Antibody variants against a putative integron gene cassette protein

The target is a putative integron gene cassette protein from bacteria: MSYLRTQLATDFPAPTNWWQRLLDIDTANPGYRGKYHLVRSWLIEFDQSGDPWREIALDEQGSVVFAGPSQKDYGFWLDTNMREPDFSGESVTIEYFEQMWAASGVVAP

The starting antibody Fv, numbered sequentially along each chain: VH: QVQLVQSGAEVKKPGASVKVSCKAFGYIFLFYGIHWVRQAPGQGLEWVGWIIPRNGKTNYAQKFQGRVTMTRDTSISTAYMELSRLRSDDTAVYYCARARGRYQSLDIWGQGTMVTVSS VL: DIQMTQSPSSVSASVGDRVTIACRASESISNYLNWYQQRPGKAPQLLIYAGDNLHSGVPSRFSGSGSGTDFTLTINSLQPEDFATYYCQQTYTDTSTFGGGTKLEIK

Modelled complex:
Amino acid sequence: MSYLRTQLATDFPAPTNWWQRLLDIDTANPGYRGKYHLVRSWLIEFDQSGDPWREIALDEQGSVVFAGPSQKDYGFWLDTNMREPDFSGESVTIEYFEQMWAASGVVAP
Amino acid sequence: QVQLVQSGAEVKKPGASVKVSCKAFGYIFLFYGIHWVRQAPGQGLEWVGWIIPRNGKTNYAQKFQGRVTMTRDTSISTAYMELSRLRSDDTAVYYCARARGRYQSLDIWGQGTMVTVSS
Amino acid sequence: DIQMTQSPSSVSASVGDRVTIACRASESISNYLNWYQQRPGKAPQLLIYAGDNLHSGVPSRFSGSGSGTDFTLTINSLQPEDFATYYCQQTYTDTSTFGGGTKLEIK
Repeated sequence: MSYLRTQLATDFPAPTNWWQRLLDIDTANPGYRGKYHLVRSWLIEFDQSGDPWREIALDEQGSVVFAGPSQKDYGFWLDTNMREPDFSGESVTIEYFEQMWAASGVVAP
Repeated sequence: QVQLVQSGAEVKKPGASVKVSCKAFGYIFLFYGIHWVRQAPGQGLEWVGWIIPRNGKTNYAQKFQGRVTMTRDTSISTAYMELSRLRSDDTAVYYCARARGRYQSLDIWGQGTMVTVSS
Repeated sequence: DIQMTQSPSSVSASVGDRVTIACRASESISNYLNWYQQRPGKAPQLLIYAGDNLHSGVPSRFSGSGSGTDFTLTINSLQPEDFATYYCQQTYTDTSTFGGGTKLEIK
């Protein structure tokens, strides 16, 4: 497992037209609905093949906005074909990732 | 909503080339793979290849290696498949489809483009 | 390339019947197996991904099972709209392959 912080997909507009974008993103992630505009970075866990397994969205203050997957949310990055080499960003420790995961209160399925 | 819209039907002579377009709507084009799948009249599905729109990387079925080229234009969210040196047995409906997740399940399909190759 | 073999190639059944379709891979593909339905004159539609996960909006009478080399699609209590051709697809390798299809006809 490797752990990355990235700023990809952090430019979502404020929700004056957010409902048009929810139709694609939120079909997989109903628990993320209405919160994308708060996201400033993501923490992502990758397996040995480079596939994303868990994700945590962080706001400007570094607090958890949402995390996945869960029983109801598939995961934003897990829904895509993106793999670890496709991301720009910096490595983070497993200890930091697990701390933020615990703070999310999310139980992976 | 989320859809893939393909270019119209084509009639070609043997030896010609065809280029089919596939325009994406309602989702982030760069985040999903595009597969091309064809189906000859009365036959099953045949995988042609895929393209990763973010970086342009492709992979083709061995049968099509050297005759197929898959490209994309990220500025207009459009993927392309070009098949050259057409033969009558290339007559088929050509589909593009979006690949979802690590299992690359094809969750959104274009309407298909009929390509007829006749002398 | 991994060969995908579907059986039977066709099956006749009545509304209300239970139908089972098999798909066999020439080597292990773990759970990288997707199922598609194609009605006449239409594009295929995803039914099941990763062997046994129902795609959003697919009726619960559809189910998938298996891993490794042997996979099964089951349709419980067949409905008129289920008469179609069904395809399996492996995505374990970079060179994906489809099964030959199973045509489900009304008896």

All structures and binding outcomes here are computed, not measured.

Q: Round 1 is heavy-chain R54P+R102K. R54 rests against target M82 and D86, while R102 forms a salt bridge with target D51 and touches W53. How does predicted binding compare with the starting sequence?

A: It is far worse, so the start remains the parent sequence. No reliable pose emerges to explain why. Proline may distort CDR-H2, but either mutation could be responsible.

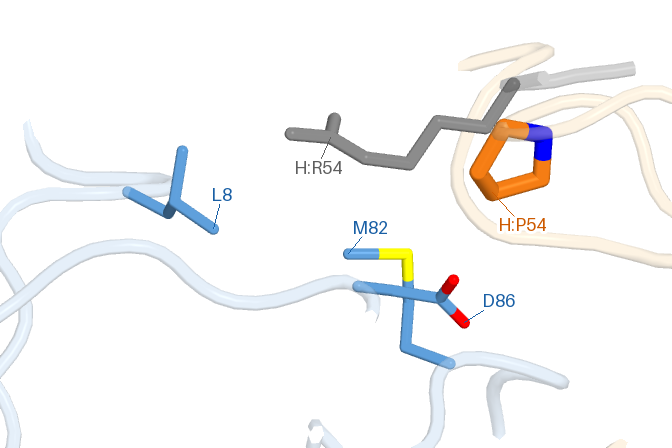
Heavy-chain R54P, with the old side chain gray, the new one orange, and target L8, M82 and D86 blue. Only one of the repeated predictions is pictured each time, with dashes for its possible hydrogen bonds; the description keeps to bonds found in a majority of the models.

Q: Round 2 is heavy-chain G33D+R54Y. G33 only grazes target N81, and R54 lies against target M82 and D86. Is predicted binding worse or better?

A: Far better, and this becomes the parent sequence. Heavy-chain D33 pairs with target R83 and hydrogen-bonds through its backbone to target N81. Heavy-chain Y54 keeps the arginine's contacts, heavy-chain N55 gains a hydrogen bond to target D86, and light-chain Y49 leaves target Y74. The added polar bonds plausibly help, though the credit cannot be divided.

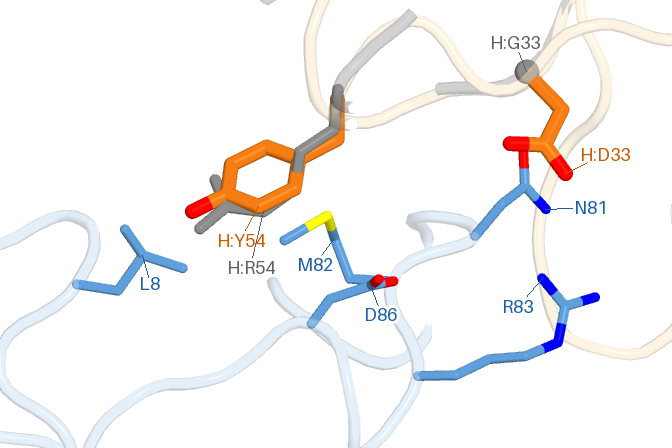
Heavy-chain G33D+R54Y with target N81, M82, R83 and D86.

Q: In round 3, suppose the parent sequence acquires heavy-chain G26V+A99N. G26 has no lasting target contact, and A99 brushes target N81. Which way would predicted binding move?

A: Downward, so both are dropped. The new residues merely skim target I25 and N81, respectively. Heavy-chain G101 loses a hydrogen bond to target N81, and heavy-chain R102 a salt bridge to target D47, suggesting a disturbed CDR-H3.

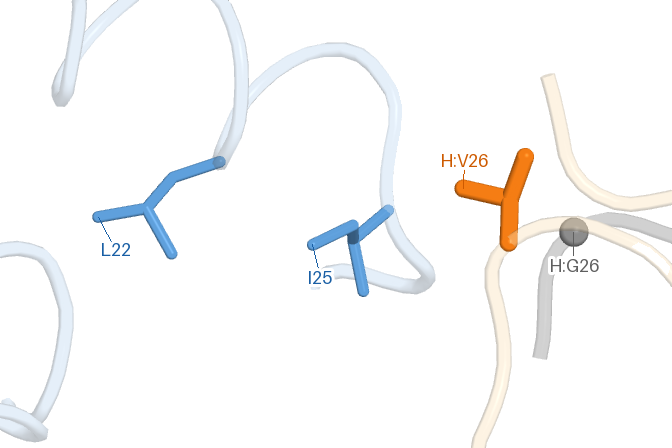
Heavy-chain G26V with target L22 and I25.

Q: Round 4 is heavy-chain Y32H. The tyrosine hydrogen-bonds to target D79 and sits against it and T80. How does predicted binding shift, if at all?

A: It hardly shifts, and the parent sequence stays. Histidine only grazes target D79, T80 and N81, so the tyrosine's hydrogen bond seems dispensable.

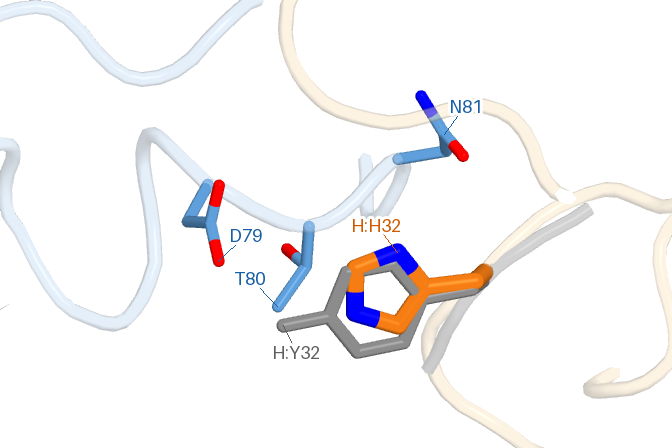
Heavy-chain Y32H with target D79, T80 and N81.

Q: Round 5 is heavy-chain A99T+G101S. A99 brushes target N81, and the G101 backbone hydrogen-bonds to target D79 and N81. Should we expect worse binding than with the parent sequence?

A: Yes, it is predicted to be far worse, and is discarded. The pose shifts: heavy-chain T99 makes no stable contact, and heavy-chain S101 meets target Y74 instead of making those bonds. Despite some gains nearby, heavy-chain F31 loses target T80, N81 and M82. The loop may need glycine's flexibility, though threonine could also matter.

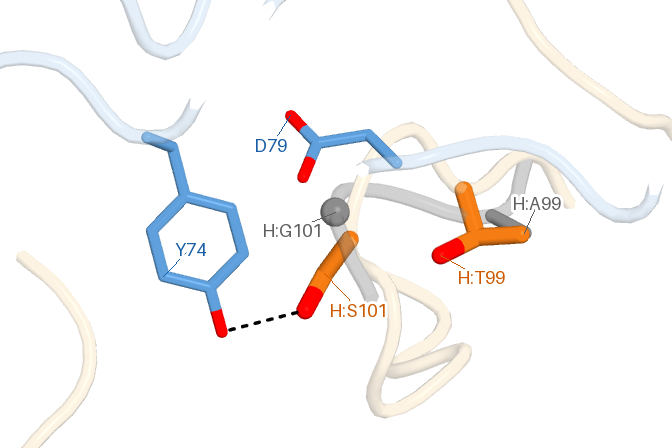
Heavy-chain A99T+G101S with target Y74 and D79, the old binder overlaid on the new pose.

Q: Round 6 is heavy-chain Q104R. The glutamine lightly touches target N81 and R83. How does the variant compare with the parent sequence?

A: It is predicted to bind better and is carried forward. Arginine forms a salt bridge with target D51 and lies against N81, while heavy-chain Y54 gains target L8. The new charge pair apparently outweighs sitting near the target's positive R83.

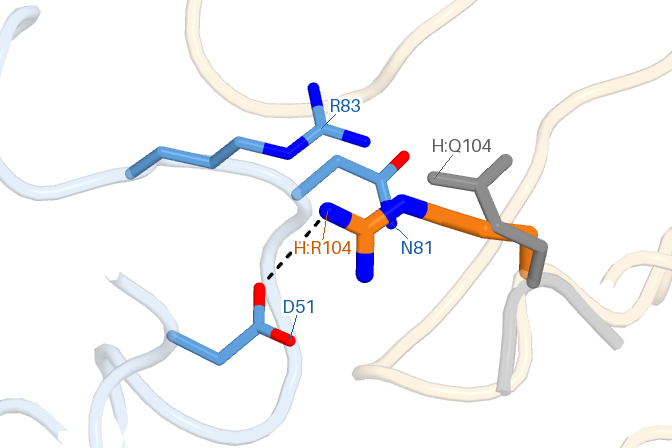
Heavy-chain Q104R with target D51, N81 and R83.

Q: Round 7 is heavy-chain R102Y. On the target, this arginine pairs with D47, rests on D51 and W53, and hydrogen-bonds to the P52 backbone. Is predicted binding worse or better?

A: Far worse, so arginine stays. Tyrosine keeps the backbone bond and touches target D51, P52 and L78, but loses D47 and W53. Heavy-chain R104 also loses its salt bridge to target D51, perhaps crowded by the ring.

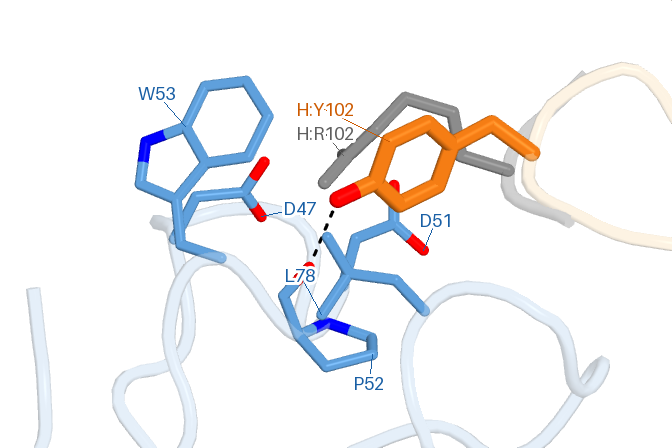
Heavy-chain R102Y with target D47, D51, P52, W53 and L78.

Q: In round 8, suppose heavy-chain R102N replaces that same arginine, with its contacts to target D47, D51, P52 and W53. Where would predicted binding move?

A: Essentially nowhere, and the parent sequence stands. Asparagine keeps all but target D47, and heavy-chain Y103 gains target W53. Fitting here without disrupting neighbors seems to matter more than that salt bridge.

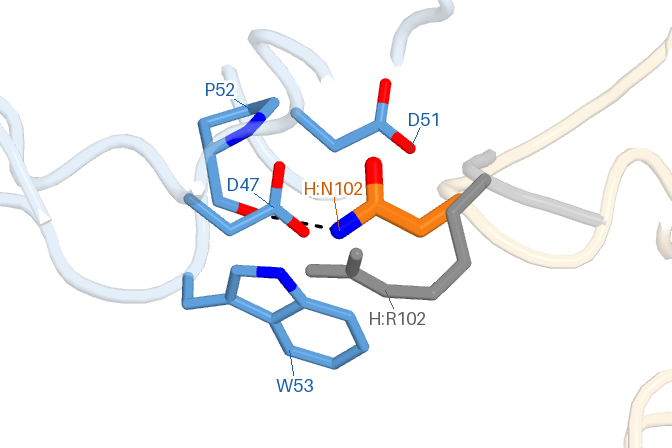
Heavy-chain R102N with target D47, D51, P52 and W53.

Q: Round 9 is heavy-chain I52L. The isoleucine just reaches target R83. Can you tell how predicted binding shifts, if at all?

A: It shifts upward, and the mutation is kept. Leucine settles against target M82 and D86, probably because its different branching fits better. Target D86 loses heavy-chain Y54 but gains a salt bridge with heavy-chain K57. Heavy-chain I28 and L30 pick up target L23 and F12, respectively.

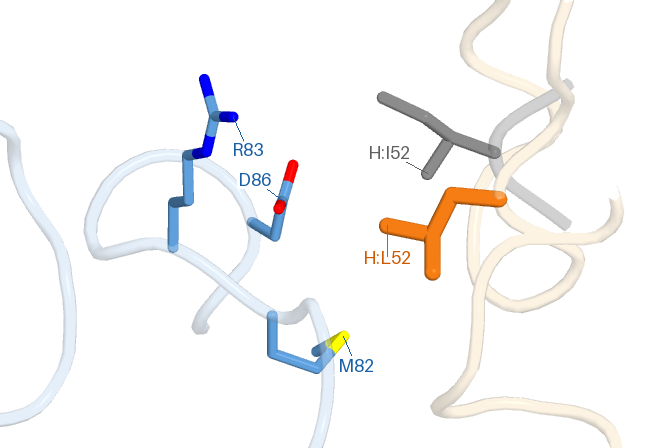
Heavy-chain I52L with target M82, R83 and D86.

Q: Round 10 is heavy-chain Y32I+R100E. Y32 hydrogen-bonds to target D79 and touches T80, while R100 forms a salt bridge with that same aspartate. Should we expect worse binding?

A: Yes, the prediction is far worse, and neither is kept. Isoleucine makes only glancing contacts, glutamate sits near target D79, and heavy-chain L30 loses target F12. Repulsion between the acids is a likely contributor, though it is not tested alone.

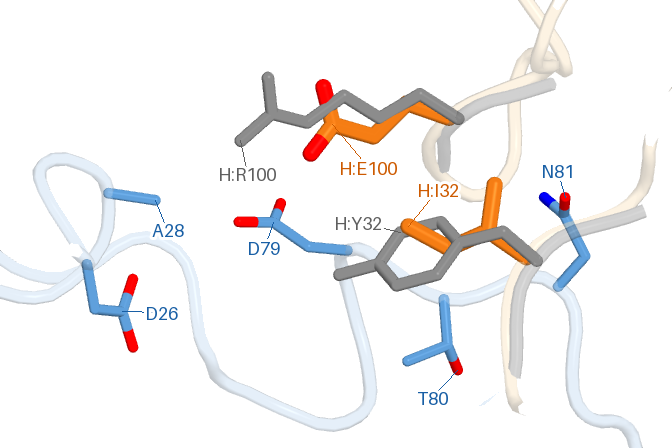
Heavy-chain Y32I+R100E with target D79, T80 and N81.

Q: Round 11 is heavy-chain D33P. The aspartate lies against target N81 and bonds to it through its own backbone. How does predicted binding compare with the parent sequence?

A: It is far worse, so aspartate stays. Proline still touches target N81, but the hydrogen bond goes, probably because proline lacks a backbone NH. Heavy-chain F31 also loses its bond to target N81, and heavy-chain I28 and L30 lose contacts, suggesting a distorted CDR-H1.

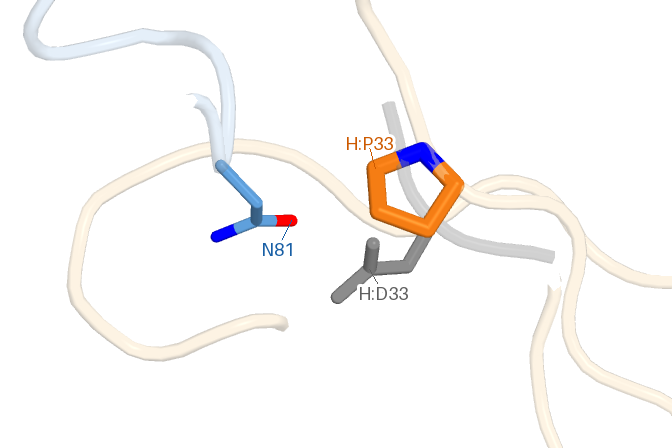
Heavy-chain D33P with target N81.

Q: Round 12 is heavy-chain Y54F. The tyrosine leans on target L8 and M82. Is predicted binding worse or better?

A: Neither, and the parent sequence stays. Phenylalanine keeps both contacts, although heavy-chain L30 loses target F12. The hydroxyl appears unnecessary on this hydrophobic patch.

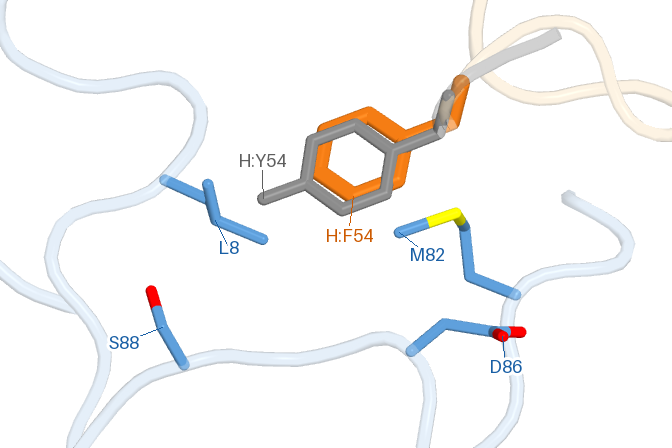
Heavy-chain Y54F with target L8, M82, D86 and S88.

Q: In round 13, imagine heavy-chain L30F+G101K. L30 touches target F12, and the G101 backbone bonds to target D79 and N81. Which way would predicted binding move?

A: Sharply downward, so both are dropped. Phenylalanine finds no lasting contact. Lysine keeps the backbone bonds, touches target Y74 and pairs with D79, yet heavy-chain R104 loses its salt bridge to target D51. The losses may outweigh the gains, but neither mutation can be singled out.

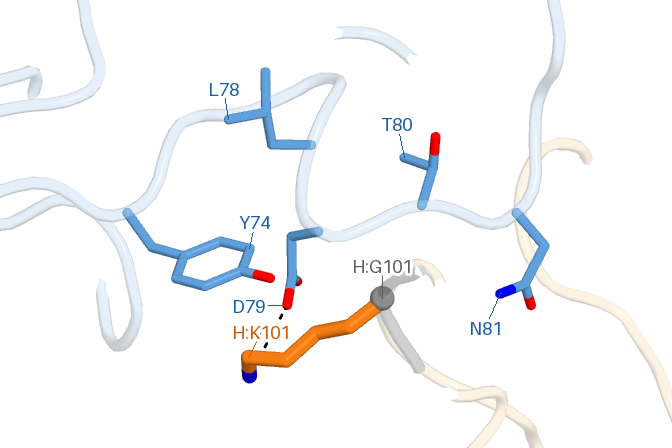
Heavy-chain G101K with target Y74, D79 and N81.

Q: Round 14 applies heavy-chain Y32H to the current parent sequence, where tyrosine still bonds to target D79 and touches T80. Does predicted binding shift?

A: Not appreciably, and tyrosine stays. Histidine rests against target D79 without the hydrogen bond, while heavy-chain I28 and L30 lose target L23 and F12. Those contacts seem to contribute little.

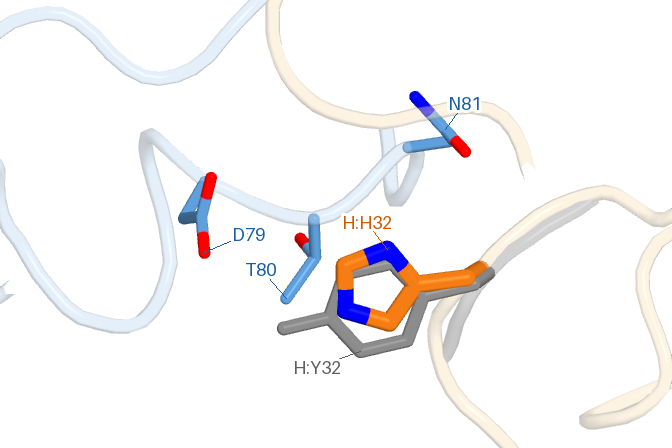
Heavy-chain Y32H with target D79, T80 and N81.

Q: Round 15 is heavy-chain Y54W, replacing the tyrosine that lies on target L8 and M82. Should we expect worse binding than with the parent sequence?

A: No, the prediction is about the same, and the mutation is not adopted. Tryptophan keeps both contacts and hydrogen-bonds to the target D86 backbone, while heavy-chain L30 loses target F12. This patch apparently accepts aromatic rings of different sizes.

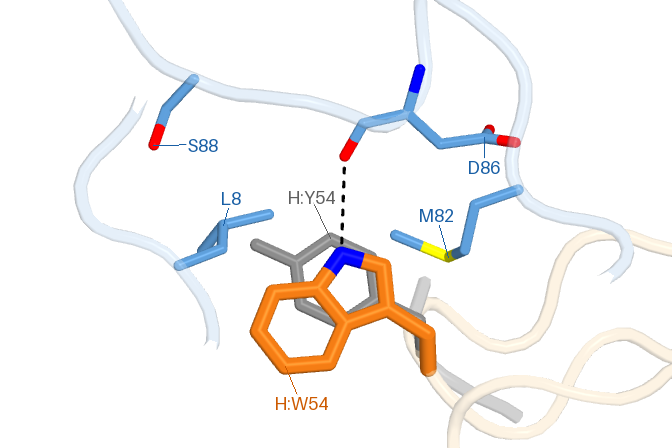
Heavy-chain Y54W with target L8, M82, D86 and S88.

The best design, heavy-chain G33D+I52L+R54Y+Q104R, has a confidently modelled interface and is predicted to bind far better than the start: VH: QVQLVQSGAEVKKPGASVKVSCKAFGYIFLFYDIHWVRQAPGQGLEWVGWILPYNGKTNYAQKFQGRVTMTRDTSISTAYMELSRLRSDDTAVYYCARARGRYRSLDIWGQGTMVTVSS VL: DIQMTQSPSSVSASVGDRVTIACRASESISNYLNWYQQRPGKAPQLLIYAGDNLHSGVPSRFSGSGSGTDFTLTINSLQPEDFATYYCQQTYTDTSTFGGGTKLEIK

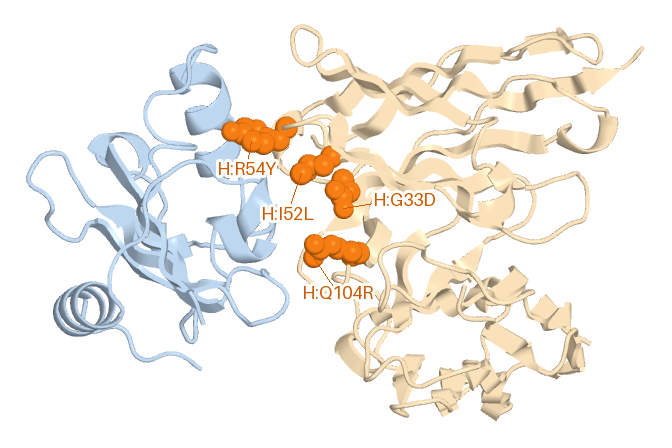
The final complex, with the target pale blue, the binder pale orange, and side chains that differ from the start as orange spheres.

The predictions favor a binder that grips target D79 through N81 with backbone hydrogen bonds from heavy-chain F31, D33 and G101, with the F31 ring among target A9, F12, F76, W77 and M82. Beside target M82, they favor leucine at heavy-chain 52 and tyrosine, phenylalanine or tryptophan at heavy-chain 54.

They also favor complementary charges: heavy-chain R100, R104 and K57 face target D79, D51 and D86, respectively, and light-chain D94 faces target R83. Heavy-chain 32 accepts tyrosine or histidine, and heavy-chain 102 arginine or asparagine.

On the heavy chain, the predictions argue against proline at 33 and tyrosine at 102. Less firmly, since these come only in paired mutations, they discourage proline at 54, an acid at 100, and larger residues at 99 or 101.